The target is an SMI1/KNR4 family protein from Bacillota, possibly a single domain of it.

Target sequence: MFEDLDKFIAENPEEVLVTGGWTDDKVSELEKQLGIAFREEVKIFMRKYGVLMGYGVEIAACGRNGYSRFVEATLRFRKNGLEKKYIVIEGDGELAYCLNNETGEIVNWGLDNLEVYPEAGSLESFVLAQLEEGKMNW

The binder is a nanobody, numbered sequentially along its chain rather than by an antibody scheme.

Starting design: QVQLQESGGGLVQPGGSLRLSCAASGSLSDYAELGWYRQAPGKQRELVAAISFSDVPHYADSVKGRFTISRDNAKNTVYLQMNSLKPEDTAVYYCTATDIDTLEKYWGQGTQVTVSS

Computed backbone of the complex, before any changes:
Amino acid sequence: MFEDLDKFIAENPEEVLVTGGWTDDKVSELEKQLGIAFREEVKIFMRKYGVLMGYGVEIAACGRNGYSRFVEATLRFRKNGLEKKYIVIEGDGELAYCLNNETGEIVNWGLDNLEVYPEAGSLESFVLAQLEEGKMNW
Amino acid sequence: QVQLQESGGGLVQPGGSLRLSCAASGSLSDYAELGWYRQAPGKQRELVAAISFSDVPHYADSVKGRFTISRDNAKNTVYLQMNSLKPEDTAVYYCTATDIDTLEKYWGQGTQVTVSS
């Protein structure tokens, strides 16, 4: 799982930071904070990559100090009506890119109209597309 | 708590040069990225230059070939050498540091750069 993303990271080692290396206990703590069981690809992403940064892409799934932007952002957007099945993986103050924890698909959701729109078929394809676009414009 | 203090801003004529400095309170090795942003009146804050955890610099297109970002880990200081300055470079320049674990971005207070005849 994540073979294409692994290849991209290996080909760009000076530009793409991954911290990696989390235990199952830390991932379980984050599941408890959100009150949902993560899809396998979310758990693998947290354990394998942790924090991923490069080419303007910033994904703090789980930092070494126990901070998770996935958790922080999901809880924040839930206060504004985001459904519990969604995990926010990236966003700003008004727009969230979310994993649908039931399907594995990526959607976007905005505070302006509170509607869900398709974005990507998987977590890997979303992250890779962001990195490829960032590299092209770097 | 990270503290960033910029210095070196000021008034300069078109074609002139300035060197900005940013002193950090902690070790620069704890950051995923260090950088400079700027904000002109009525405009959004924009990236000027960044230097990666592996010392690879990156620049906005508008400053390539004119500006150079660098760092000195022994002094916990980040620099922006600005050459061939133009009036459109007029802005408040902010030093930034991105925490390696949270990707939280810390900002300095800003230093004014004014390029005018």

The target's site spans a loop stretch from Pro13 to Thr19, strand residues Val51 to Met53 and Glu58 to Ala60, a loop carrying Arg64 and Tyr67, the helical Arg69 and the terminal Trp138. Every structure and effect described here is computed, not measured.

## Positions 52, 101 and 102

Problem: What happens on changing the binder's serine 52 to arginine in CDR2, with aspartate 101 to asparagine and threonine 102 to isoleucine in CDR3?

Solution: Predicted binding is greatly reduced, and the variant cannot be placed reliably. Originally, Ser52 grazes target Glu14, Asp101 forms a salt bridge and backbone hydrogen bond with target Arg64, and Thr102 contacts target Tyr67 and Arg69. Losing the charge pair may matter, but the substitutions cannot be judged separately.

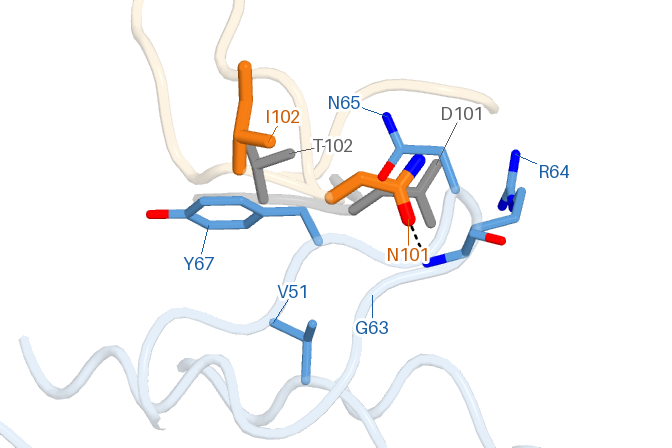
Aspartate 101 to asparagine and threonine 102 to isoleucine near target Arg64 and Tyr67, with old side chains gray, new ones orange and target residues blue. Only one of the repeated predictions is pictured each time, with dashes for its possible hydrogen bonds; the text counts only contacts that most of the models share.

## Position 33

Problem: How does changing glutamate 33 to isoleucine in CDR1 affect the complex?

Solution: It is predicted to destabilize the complex severely. Glu33 rests against target Met53, which isoleucine might seem to suit, yet no dependable pose emerges. The contacts do not explain why.

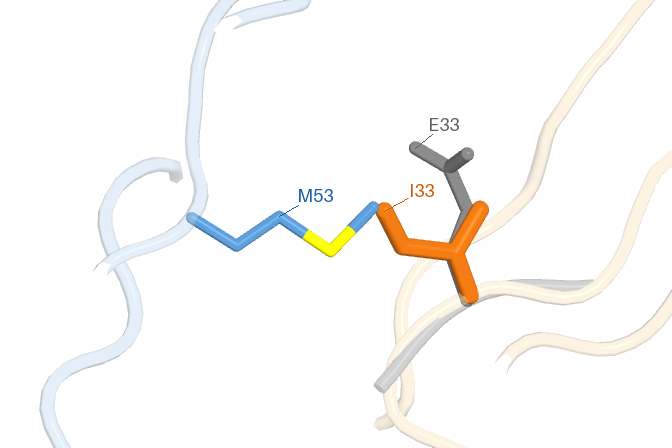
Glutamate 33 to isoleucine beside target Met53, with the variant laid onto the earlier design's pose.

## Position 53

Problem: What follows from changing phenylalanine 53 to alanine in CDR2?

Solution: Predicted binding is essentially unchanged. The ring's packing on target Glu14, Val16 and Leu17 disappears, as does binder Ser54's hold on Glu14. This design apparently depends little on those contacts.

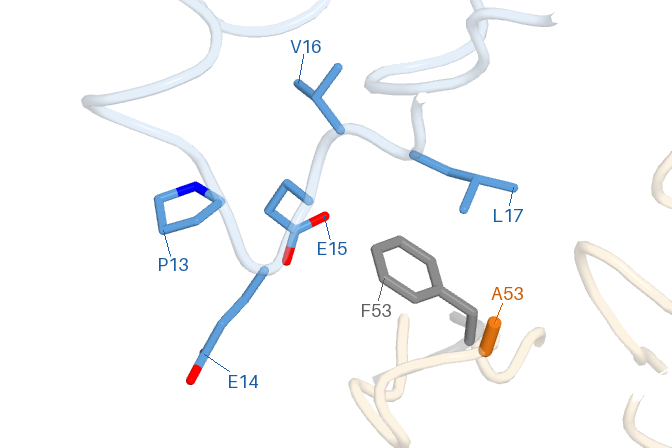
Phenylalanine 53 to alanine beside target residues Pro13 to Leu17.

## Position 98

Problem: What does changing threonine 98 to lysine do in CDR3?

Solution: This substitution is expected to enhance affinity. Threonine lies against target Met53, whereas the longer, positive lysine forms a salt bridge with target Glu58, the likely source of the gain. Binder Ala32 also replaces Glu33 against Met53. Lys98 is carried forward in the best design so far.

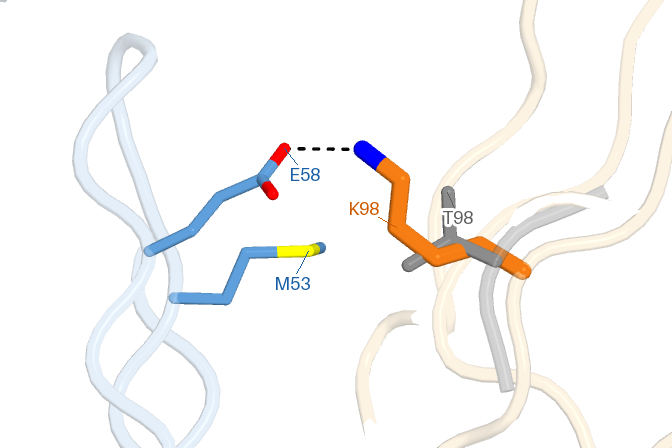
Threonine 98 to lysine near target Met53 and Glu58.

## Position 53 again

Problem: How does the binder respond to changing phenylalanine 53 to tryptophan?

Solution: The modelled interaction stays about as strong. The larger ring keeps target Glu15, Val16 and Leu17 and adds Glu14 and Met53, so broader contact need not bring a benefit. Phenylalanine stays.

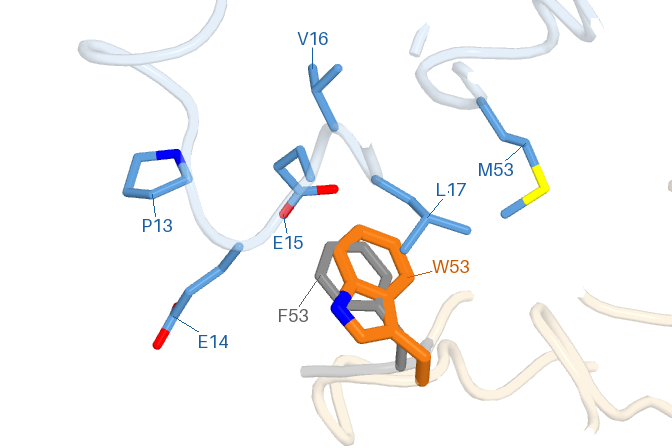
Phenylalanine 53 to tryptophan near target Glu14 to Leu17 and Met53.

## Position 104

Problem: What comes of changing glutamate 104 to glutamine in CDR3?

Solution: Predicted binding hardly moves. Either residue only brushes target Arg69, so the charge probably contributes little here. Binder Leu103 gains a backbone hydrogen bond to Arg69, while binder His58 loses a hydrogen bond to target Trp138. Glutamate stays.

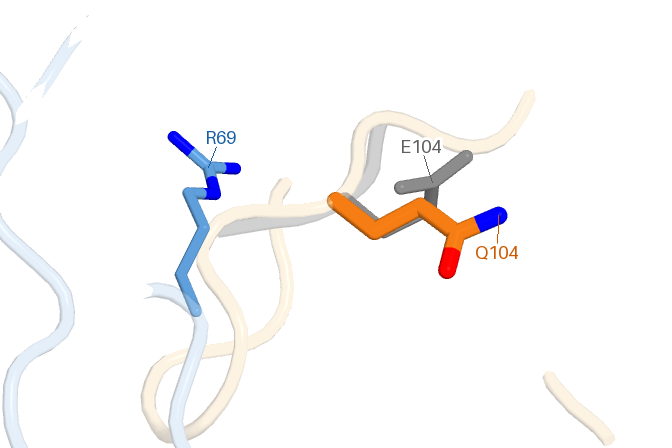
Glutamate 104 to glutamine beside target Arg69.

## Position 52

Problem: What is the effect of changing serine 52 to leucine?

Solution: The modelled interface improves. Serine scarcely reaches target Glu14, while leucine packs against target Glu15, plausibly covering its nonpolar stem. Leu52 joins Lys98 in the best design so far.

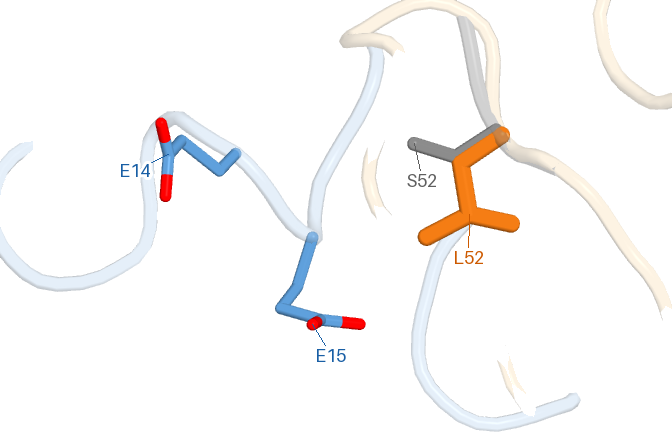
Serine 52 to leucine near target Glu14 and Glu15.

## Position 54

Problem: What results from changing serine 54 to asparagine in CDR2?

Solution: The modelled interaction gets much weaker. Both residues pack on target Glu14 and hydrogen-bond to its backbone. However, binder Phe53 loses target Glu14 and Glu15, and binder Ile100 loses target Leu17, suggesting that the larger side chain shifts how the loops sit.

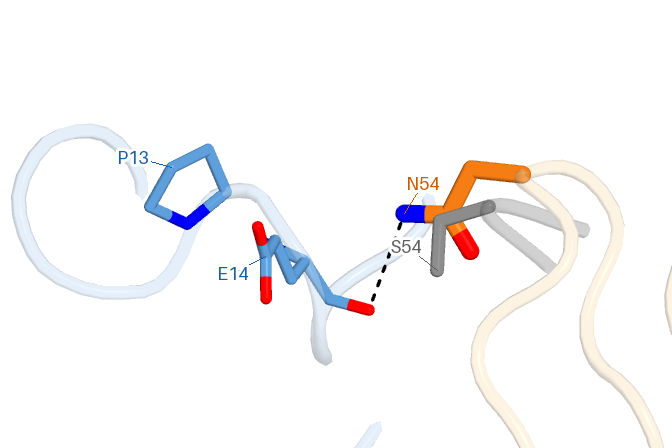
Serine 54 to asparagine beside target Pro13 and Glu14.

## Another residue at position 53

Problem: How does changing phenylalanine 53 to glycine turn out?

Solution: It is expected to reduce affinity. Packing along target Glu14 to Leu17 vanishes. Since alanine also gives up the ring without a penalty, glycine's flexibility may be responsible, or the ring may matter more with Leu52 and Lys98 present.

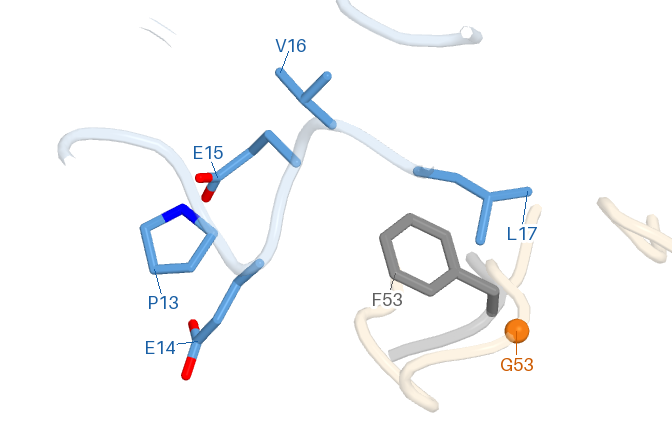
Phenylalanine 53 to glycine beside target residues Pro13 to Leu17.

## Positions 32, 100 and 102

Problem: What if we change alanine 32 to proline in CDR1, with isoleucine 100 to alanine and threonine 102 to serine in CDR3?

Solution: Predicted binding falls sharply, leaving no trustworthy pose. Beforehand, Ala32 meets target Met53, Ile100 covers target Leu17 and Thr19, and Thr102 leans on target Tyr67. Smaller side chains may strip away nonpolar packing and proline may distort CDR1, but no single cause is isolated.

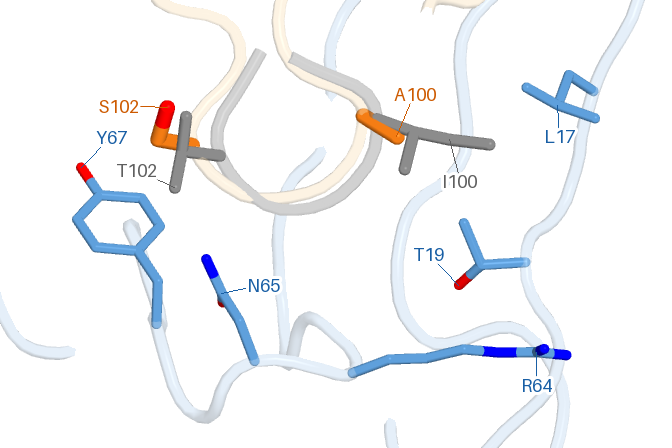
Threonine 102 to serine and isoleucine 100 to alanine near target Leu17, Thr19 and Tyr67.

## Positions 52, 53 and 54

Problem: How does CDR2 take changing leucine 52 to phenylalanine, phenylalanine 53 to histidine and serine 54 to aspartate?

Solution: The modelled interface deteriorates. Binder residue 52 trades target Glu15 for Met53, the histidine retains only target Leu17, and the aspartate lacks serine's hydrogen bond to target Glu14. Together they seem to loosen the hold on this acidic loop, which may also repel aspartate.

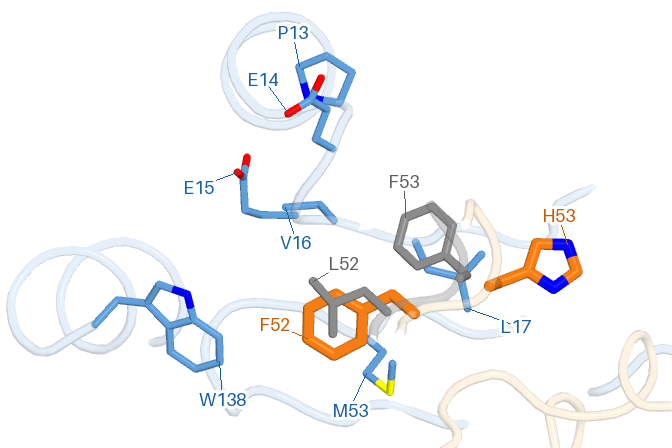
Phenylalanine 53 to histidine and leucine 52 to phenylalanine near target Glu14 to Leu17 and Met53.

## Position 101

Problem: What happens on changing aspartate 101 to proline?

Solution: A large drop in affinity is predicted. Aspartate lies along target Gly63, Arg64 and Asn65, with a salt bridge and backbone hydrogen bond to Arg64. Proline merely packs on Arg64. Losing those polar links probably hurts, and its rigid ring may also strain CDR3.

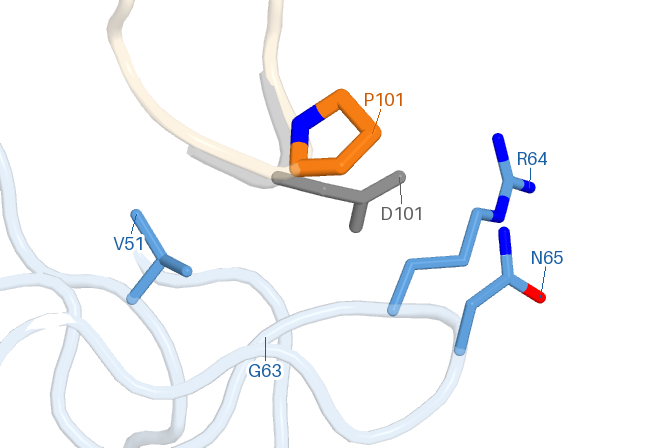
Aspartate 101 to proline near target Gly63, Arg64 and Asn65.

## Position 103

Problem: What does changing leucine 103 to tyrosine do in CDR3?

Solution: The complex is predicted to be strongly destabilized. Leucine nestles among target Val51, Met53, Glu58 and Ala60, whereas tyrosine keeps only Val51 and Met53. Binder Asp101 also loses its hydrogen bond to target Arg64, so the bulky ring may displace the loop.

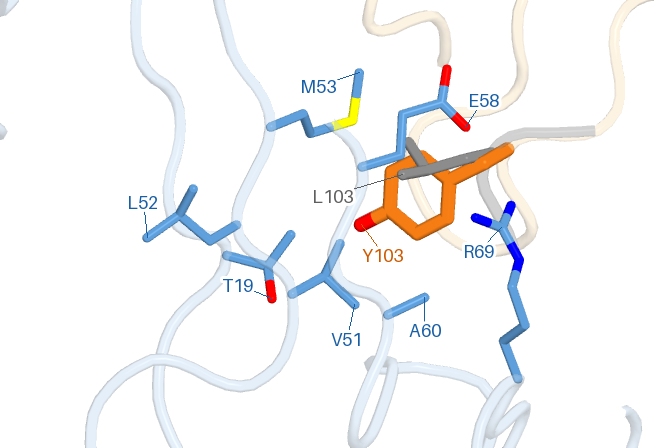
Leucine 103 to tyrosine among target Val51, Met53, Glu58 and Ala60.

## Positions 101, 103 and 104

Problem: What follows from changing aspartate 101 to serine, leucine 103 to phenylalanine and glutamate 104 to aspartate?

Solution: The modelled interaction weakens greatly. Ser101 keeps the hydrogen bond to target Arg64 but not the salt bridge, Phe103 extends its contacts to target Ile59 and Arg69, and Asp104 has no lasting contact. Lost charge pairing or an ill-fitting ring could each contribute.

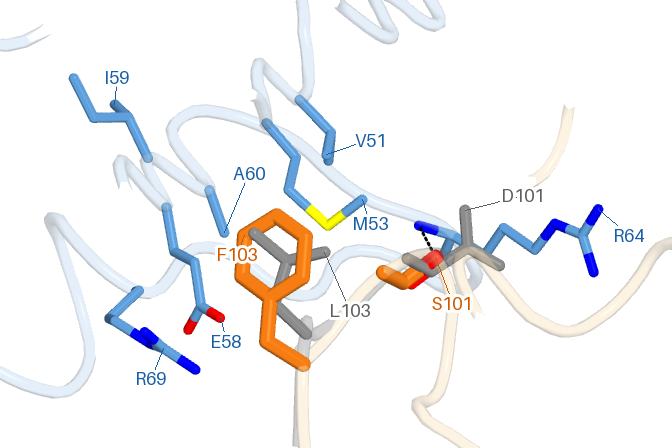
Leucine 103 to phenylalanine and aspartate 101 to serine near target Val51, Met53, Arg64 and Arg69.

## Positions 55, 58 and 101

Problem: What comes of changing aspartate 55 to glycine and histidine 58 to tyrosine in CDR2, with aspartate 101 to glutamate?

Solution: Predicted binding is improved, and all three are kept. Tyr58 packs against target Trp138, which histidine only skims. Glu101 preserves the salt bridge and hydrogen bond to target Arg64, while residue 55 makes no stable contact in either form. Aromatic packing is a plausible contributor, though the credit cannot be divided.

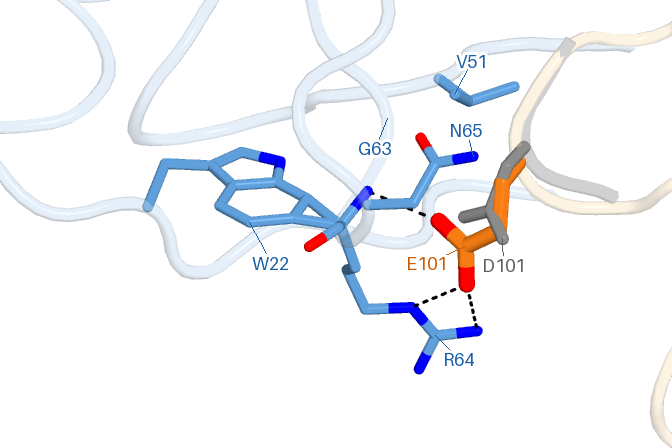
Aspartate 101 to glutamate near target Gly63, Arg64 and Asn65.

## What the target wants

The best design overall carries Leu52, Gly55, Tyr58, Lys98 and Glu101. Its modelled interface is confident, and predicted binding is far better than at the start.

Final design: QVQLQESGGGLVQPGGSLRLSCAASGSLSDYAELGWYRQAPGKQRELVAAILFSGVPYYADSVKGRFTISRDNAKNTVYLQMNSLKPEDTAVYYCTAKDIETLEKYWGQGTQVTVSS

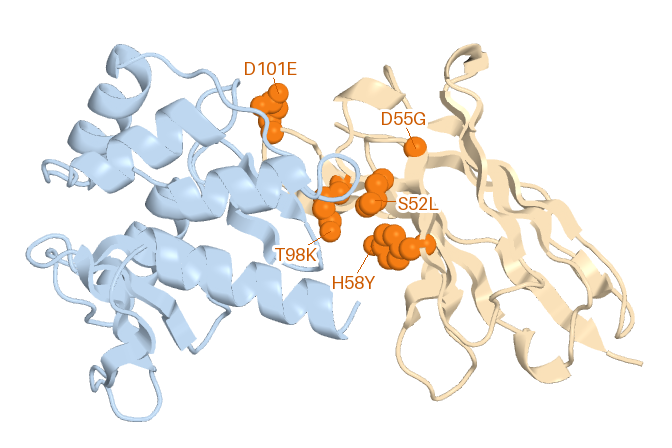
The final complex, with the target pale blue, the binder pale orange and side chains that differ from the start as orange spheres.

In the binder's CDR3, the predictions favor lysine at 98 opposite target Glu58, an acidic residue at 101 opposite target Arg64, and leucine at 103 against the target's strands. Ile100 and Thr102 supply packing on target Leu17 and Tyr67, though neither is tested alone. Glu104 pairs with target Arg69 in the final model, but glutamine does as well in an earlier design.

In CDR2, they favor leucine at 52, a small hydrogen-bonding serine at 54 facing target Glu14 and, less certainly, tyrosine at 58 against target Trp138. Position 53 tolerates several sizes. The predictions argue against isoleucine at 33, glycine at 53, asparagine at 54, proline at 101 and tyrosine at 103, and suggest caution with any aromatic ring at 103 or loss of charge at 101.